The target is a predicted SnoaL-like aldol condensation-catalyzing enzyme from Pseudomonadota.

Target sequence: MVSARPSLASTSRGLTVHSSRTRFAGRLDSGVRCHTTHLGGHMLKAQLATTIAFVMCCSSVQAETTAKATCEPTAEGSRNLVVSFYTQALIDKQVRAAFDTYVSPDFVEHKPDVPNGSRSAVVDFLEGLVTELPGARWEILRTVAEKDLVFLHARFSPAPGAPPYAIADVFRVDNCAIVEHWDVVGPPRDGMPNKNSRF

Starting minibinder: MREELLEKYVKDMTFEEAVKKGKEILDKHGIHLSKKRIKSMDDDRIMNFLEGLHYMMNFTLEELALILVYLEDVKEK

The two are predicted to dock like this:
């Protein structure tokens, strides 16, 4: 039986919250917005500039999200690539640029809650976090690489002085691009009997 | 779906209680957003931020609903 308490359902703020919650739920469920970013309009004017004609003839030459990094084809090369990605995306808070450089268009996220494991969902939520938390800090503690897998242990704090999270990230690298990711996230814990840090 | 989420997670508390709890959740994690920042957040920025809290920091949907109520209250004032 649903409670007959009308307090939240009947307030004008409740209606506003319901609307925002709808966008919230819709964003979490879909997480994908299909749109094209065109800096310039379609130009049919003849002229001339070879660049202009090229753009008009090949409107679909919008920069593809093909990963553009190079690396040695070794476990060490994969480790260095992942460290470069992590540094740019999270430490330097340049999420979109780092994904454009290091992450395959065919990337798959394995966190269970990420809708469809999609690349764009990961970009959006990481960008959202770093945008609103400019004091957030990631610190790479350890890396291990074997074949095409890179394991990374990190400390994350959402703000200076905030209790830190322990993170284990696993990346798979193929053809010098990140193609898969898994993680385990350990929230801060107080009052534990083990005085050795998680870091 | 929208009214169901709010009704499901905040149905047994007043608006003022939800606002207070939303702020307390952020404070517990050391997250202190200025009023200026909150007022500047459009719906897309709020959504991306809440998704970041959810996926990166494992905040529950109940926690996100309470945080959303808090952020919206600050924007209205």
């Amino acid at each position: 039986m649903v409670s007959a308490r009308p307090s939240l359902a009947s307030t004008s703020r409740g209606l506003t919250v319901h609307s925002s919650r709808t966008r919230f739920a819709g964003r979490l469920d879909s997480g994908v917005r299909c749109h094209t970013t065109h800096l310039g309009g379609h130009m049919l004017k003849a002229q001339l500039a070879t660049t202009i004609a090229f753009v008009m003839c090949c409107s679909s030459v919008q920069a593809e999200t093909t990963a553009k990094a190079t690396c040695e084809p070794t476990a060490e090369g994969s480790r260095n690539l992942v460290v470069s990605f992590y540094t740019q995306a999270l430490i330097d808070k340049q999420v979109r640029a780092a994904f454009d450089t290091y992450v395959s268009p065919d990337f798959v996220e394995h966190k269970p809650d990420v809708p469809n494991g999609s690349r764009s969902a990961v970009v959006d939520f990481l960008e959202g976090l770093v945008t609103e938390l400019p004091g957030a800090r990631w610190e790479i503690l350890r890396t291990v690489a074997e074949k095409d897998l890179v394991f990374l242990h990190a400390r994350f704090s959402p703000a200076p002085g905030a209790p830190p999270y322990a993170i284990a990230d696993v990346f798979r690298v193929d053809n010098c691009a990140i193609v898969e990711h898994w993680d385990v996230v350990g929230p801060p814990r107080d009052g534990m009997p083990n005085k050795n840090s998680r870091f | 779906m929208r009214e169901e989420l709010l009704e499901k997670y905040v149905k047994d508390m007043t608006f003022e209680e939800a606002v207070k709890k939303g702020k307390e959740i952020l404070d517990k994690h050391g997250i202190h957003l200025s009023k200026k920042r909150i007022k500047s957040m459009d719906d897309d920025r709020i959504m991306n931020f809440l998704e970041g809290l959810h996926y990166m920091m494992n905040f529950t949907l109940e926690e996100l609903a309470l945080i959303l109520v808090y952020l919206e209250d600050v924007k209205e004032k």

Every structure and binding effect here is computed rather than measured.

## Candidate 1

Does the binder edit L5W help, hurt, or make no difference? It is predicted to be neutral. Leu5, in the binder's first helix, has no steady contact, while the larger tryptophan reaches target Phe24 and Ala25 in a shifted pose. The added contact brings no evident gain, and the starting design remains the running best.

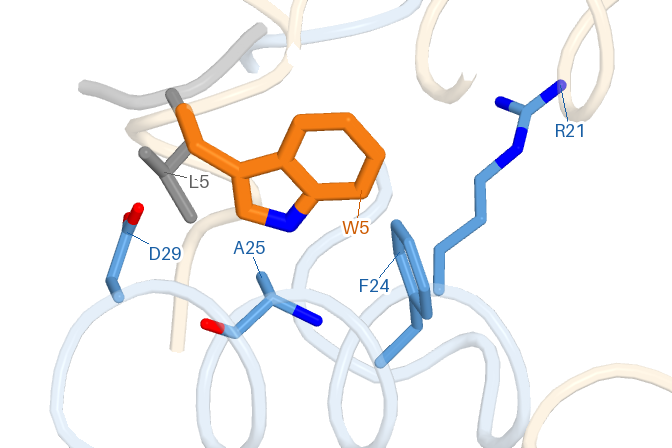
L5W near target Phe24 and Ala25, with the old side chain gray, the new one orange and target residues blue. The close-ups each come from a single predicted structure, whose polar contacts are dashed; the text follows the consensus of the predictions, so the two can differ.

## Candidate 2

Which word fits the R45K variant's binding, stronger or weaker? Far weaker, by prediction. Arg45, in binder helix 4, forms a salt bridge with target Glu132, which lysine only grazes. The pose moves, and binder Arg37 loses its hydrogen bond to the backbone of target Thr131. Lysine keeps the charge, so arginine's longer reach and forked tip probably matter.

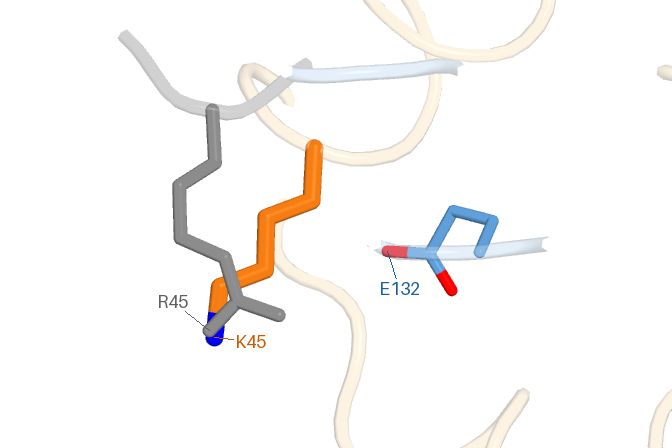
R45K beside target Glu132.

## Candidate 3

Would you estimate that L33Q improves, impairs, or maintains binding? It is expected to impair it severely. Leu33, in a binder loop, only brushes target Glu132 and Leu133, and glutamine brushes Glu132 alone. In the altered pose, binder Val10 and Phe15 leave target Leu8. Such light contacts hardly explain the size of the loss; the leucine may support the binder's own fold.

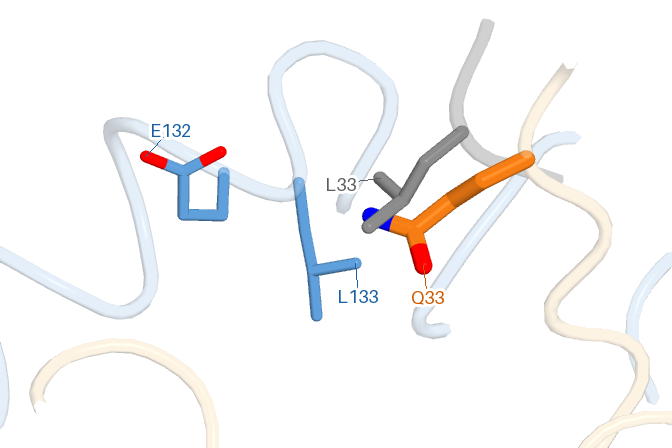
L33Q beside target Glu132 and Leu133.

## Candidate 4

Which direction does binding move with M1H+R45K? Downward, in the prediction. Binder position 1 has no steady contact either way, while position 45 loses its salt bridge to target Glu132. The hydrogen bond from binder His29 to target Tyr165 also goes. R45K is the likelier cause, since it hurts on its own.

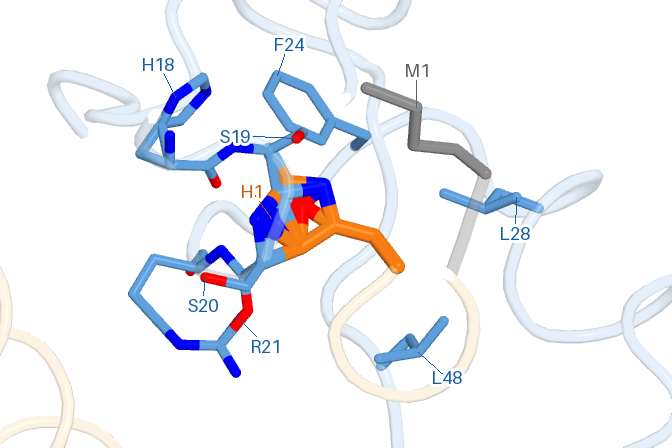
M1H near target His18, Ser19 and Arg21, with the old binder laid onto the new pose.

## Candidate 5

How would you rate E3S: helpful, harmful, or neutral? Neutral, as modelled. Glu3, in binder helix 1, has no lasting partner, and serine just skims target Thr22. Elsewhere, binder Asn58 gains a hydrogen bond to the backbone of target Val185 while binder Glu51 leaves target Phe125, changes that may cancel.

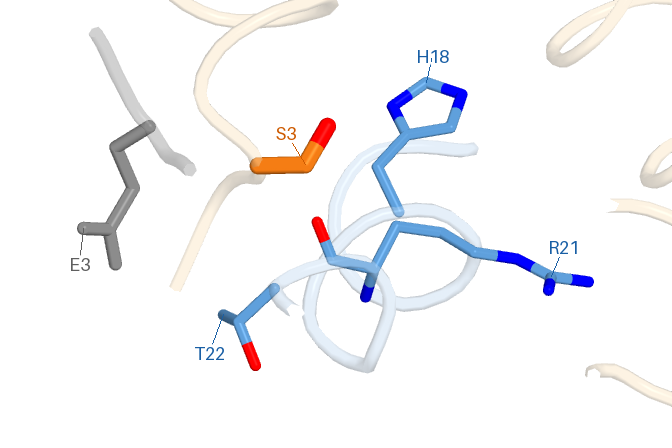
E3S near target His18, Arg21 and Thr22, with the old binder laid onto the new pose.

## Candidate 6

Is binding stronger or weaker with L6R+N48E? Much weaker, as computed. Asn48, in binder helix 4, hydrogen-bonds to target Arg27 and rests against Asp124. Glutamate loses that bond and keeps only glancing contacts, perhaps because target Asp124 repels it. Binder position 6 has no steady contact before or after, but arginine there could disturb the fold, so neither edit can take the blame alone.

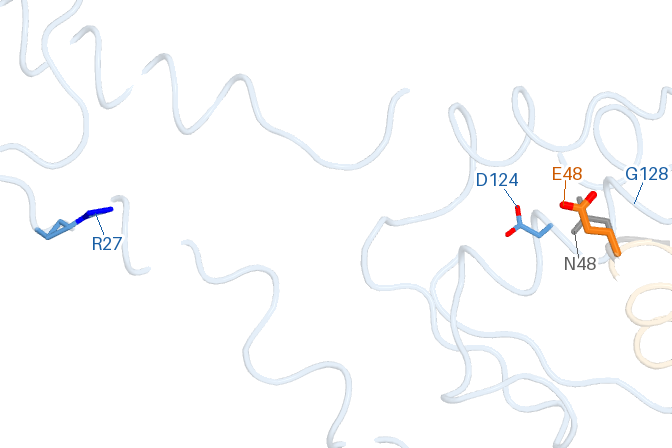
N48E among target Arg27, Asp124 and Gly128.

## Candidate 7

Is M1E+M13Y likely to improve, impair, or maintain binding? It is predicted to maintain it. The binder's new Glu1 lies against target Val17, where methionine had no steady contact, while loop position 13 gives up a faint touch on target Leu8. The starting design is still the running best.

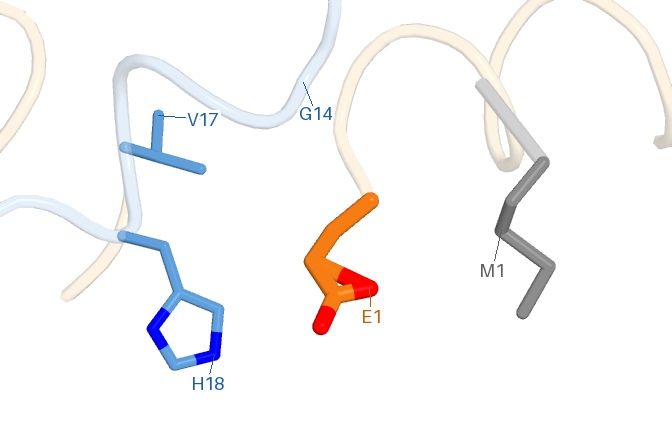
M1E near target Gly14, Val17 and His18, with the old binder laid onto the new pose.

## Candidate 8

Which way does binding move with E51S? Predicted binding moves upward. Both glutamate and serine at this site in binder helix 4 sit against target Phe125. The pose shifts, parting binder Val10 from target Leu8 and binder Met47 from target Arg23, so the contacts do not explain the gain. A small, uncharged side chain may be easier to accommodate beside an aromatic ring and near the target's acidic Asp124. E51S is carried forward in the running best.

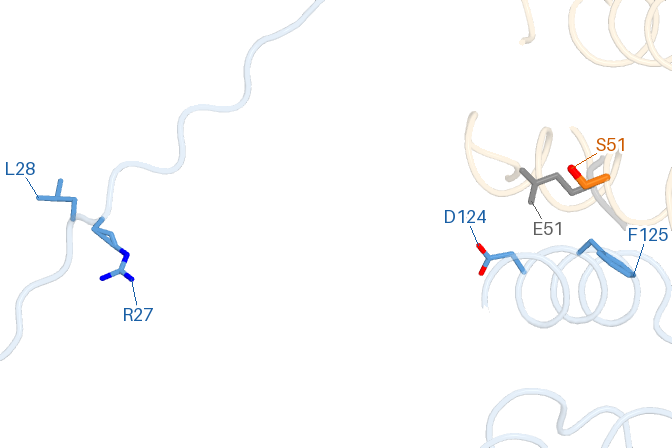
E51S near target Arg27, Asp124 and Phe125.

## Candidate 9

Does M57L help, hurt, or leave binding alone? Its computed effect is neutral. Met57, in binder helix 4, nestles against target Phe156, Pro158 and Tyr165. Leucine keeps the aromatic partners, while neighboring binder Met56 trades target Phe156 and Ile167 for Phe125. This hydrophobic patch seems to accept either shape, and the running best keeps methionine.

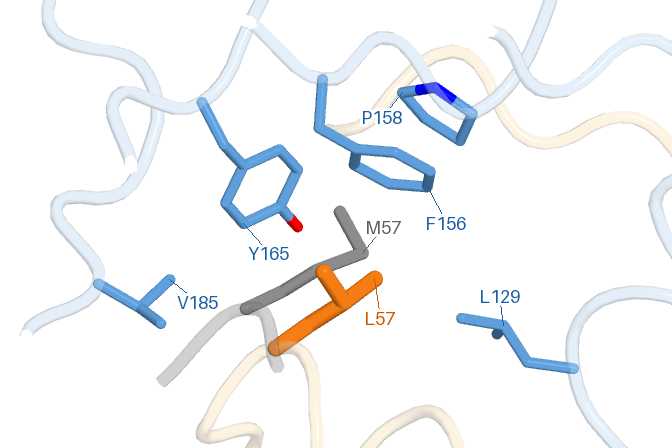
M57L among target Phe156, Pro158 and Tyr165.

## Candidate 10

Which describes the R37Q+N58Q variant's binding, stronger or weaker? Stronger, by prediction. Arg37, in binder helix 3, makes a salt bridge to target Glu132, touches Pro134 and hydrogen-bonds to the Thr131 backbone. Glutamine instead hydrogen-bonds to both the side chain and backbone of Glu132.

In a binder loop, Asn58 only skims target Lys111 and Val185, whereas the longer glutamine bonds to the Val185 backbone and leans on Pro187. Amides suit exposed backbone groups, which may help at both sites, but neither edit is tested alone. Both join E51S in the running best.

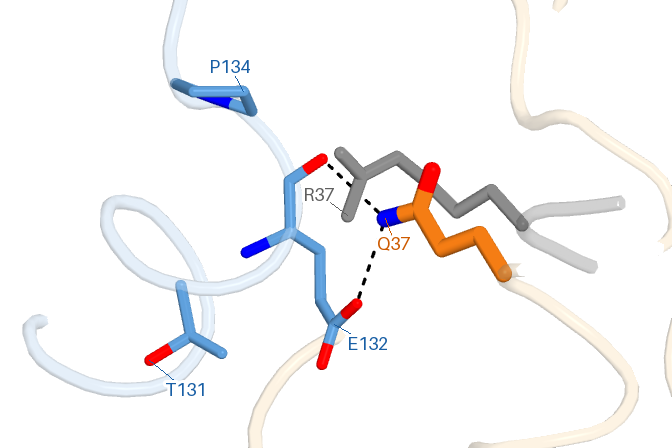
R37Q beside target Thr131, Glu132 and Pro134.

## Candidate 11

Do you expect E3I to improve, impair, or maintain binding? Modelled binding is maintained. Isoleucine meets target Ser12, where binder Glu3 had no steady partner. A nonpolar touch on a small polar residue probably offers little, and the edit is not kept.

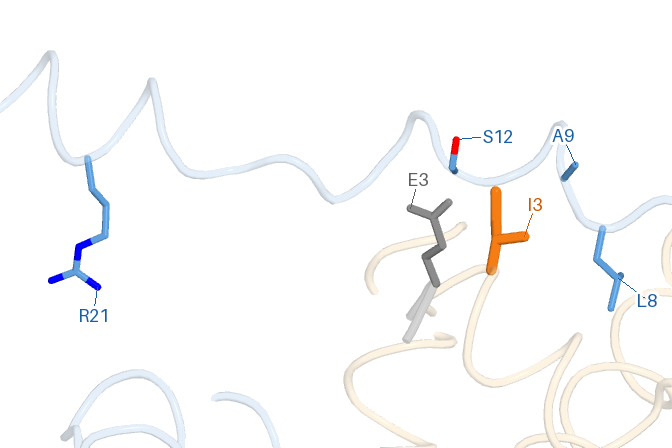
E3I near target Leu8, Ala9 and Ser12.

## Candidate 12

In which direction does R45K move binding when made in the current running best? Downward, as computed. The salt bridge from binder Arg45 to target Glu132 again dwindles to a marginal contact. Having glutamine at binder position 37 apparently does not make this arginine dispensable, so Arg45 stays.

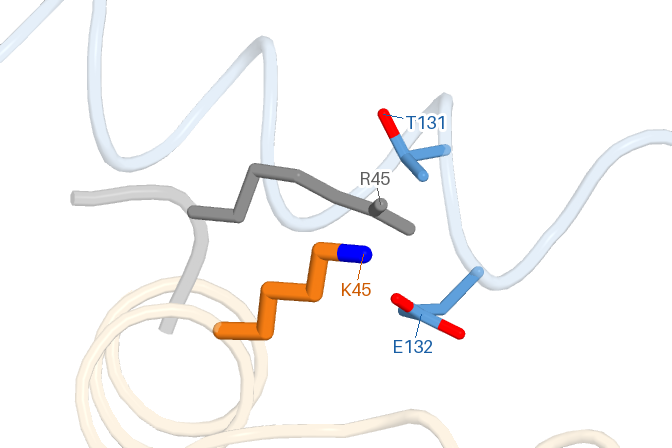
R45K beside target Thr131 and Glu132.

## Candidate 13

Would you rate E3M helpful, harmful, or neutral? Neutral, in the prediction. Neither glutamate nor methionine at binder position 3 holds on to the target, which may be why removing the charge matters so little. The running best stands.

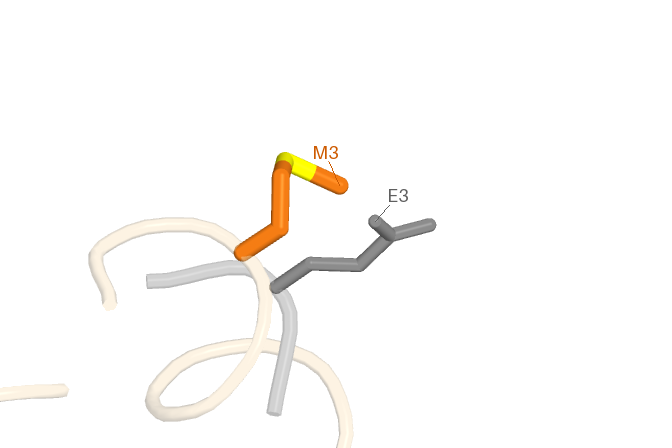
E3M, with the old binder laid onto the new pose and no target residue close enough to draw.

## Candidate 14

Is the D44E variant's binding stronger or weaker? Neither; it is predicted to be about equal. In the running best, Asp44 of helix 4 forms a salt bridge with target Arg23, and the longer glutamate loses it. This bridge seems to contribute little, as is common for charge pairs exposed to water. Asp44 is retained.

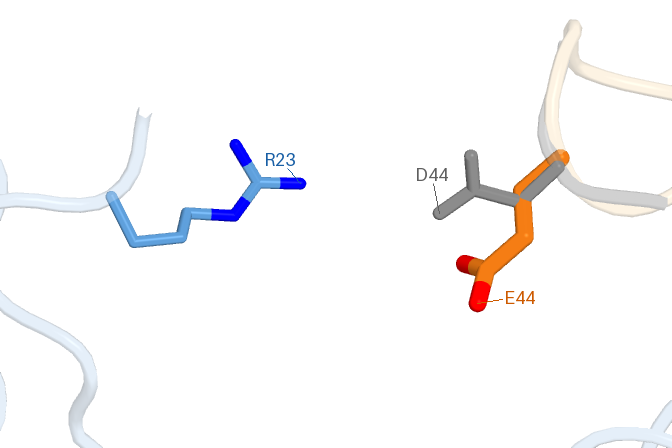
D44E beside target Arg23.

## Candidate 15

What is your estimate for E3I+Y9Q: is binding improved, impaired, or maintained? It is expected to be maintained. Both sites lie in binder helix 1 and begin without steady contacts. Isoleucine just grazes target Thr16 and glutamine finds no partner, so the interface appears to gain little. Neither edit is kept.

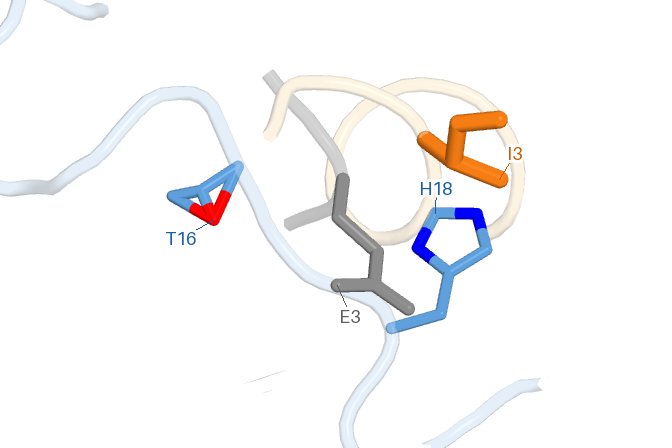
E3I near target Thr16 and His18, with the old binder laid onto the new pose.

## Candidate 16

Where does binding move with Y9Q+M56Q? Nowhere; the prediction stays flat. Binder position 9 remains without a partner. Met56, in binder helix 4, fits against target Leu129, Trp138, Phe156 and Ile167, of which glutamine keeps only Leu129 and Phe156. A polar group in so hydrophobic a site would usually carry a cost, and the contacts do not explain the tolerance. The running best is unchanged.

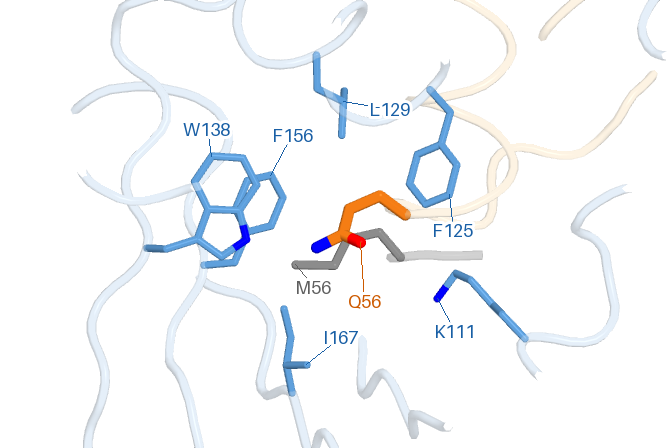
M56Q among target Leu129, Trp138, Phe156 and Ile167.

## Candidate 17

Does E3G help, hurt, or do neither? Neither, as computed. Glycine tends to loosen helices, but binder position 3 is near the chain's end and has no steady target contact before or after, so any fraying may be harmless. The edit is set aside.

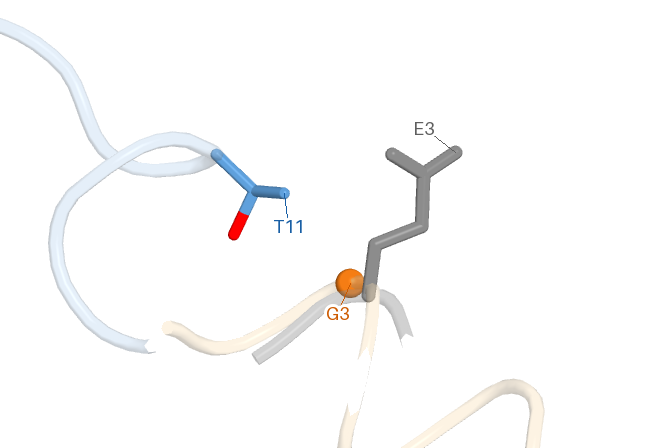
E3G near target Thr11, with the old binder laid onto the new pose.

## What the predictions favor

The overall best is candidate 10, which carries E51S+R37Q+N58Q and is predicted to bind better than the start.

Final sequence: MREELLEKYVKDMTFEEAVKKGKEILDKHGIHLSKKQIKSMDDDRIMNFLSGLHYMMQFTLEELALILVYLEDVKEK

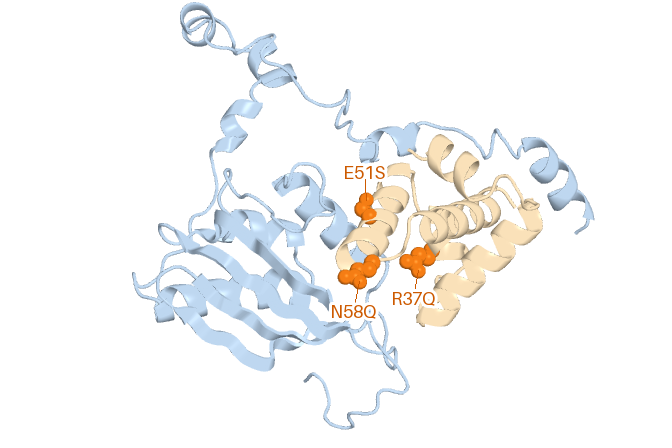
The whole final complex, with the target pale blue, the binder pale orange and the side chains changed by E51S+R37Q+N58Q as orange spheres.

Binder helix 4 carries most of this confidently modelled interface, largely through aromatic and nonpolar side chains. Its Phe49 meets target Glu132 and Leu133, and its Tyr55 lies along target Asp113, Val114, Pro115 and Phe125. Binder Met56 and Met57 cover the hydrophobic patch around target Phe156, though leucine at 57 and glutamine at 56 (tried with Y9Q) are tolerated. From a binder loop, Ile31 adds contact with target Leu133 and Pro158.

Around that core, the predictions favor arginine at binder position 45 to pair with target Glu132, and a small, neutral serine at 51 against target Phe125. They also favor glutamines at binder positions 37 and 58, taken together, hydrogen-bonding to target Glu132 and the Val185 backbone.

They disfavor lysine at binder position 45, glutamine in place of Leu33, and the L6R+N48E pair. Extra contacts from binder positions 1, 3 and 5 bring no predicted gain.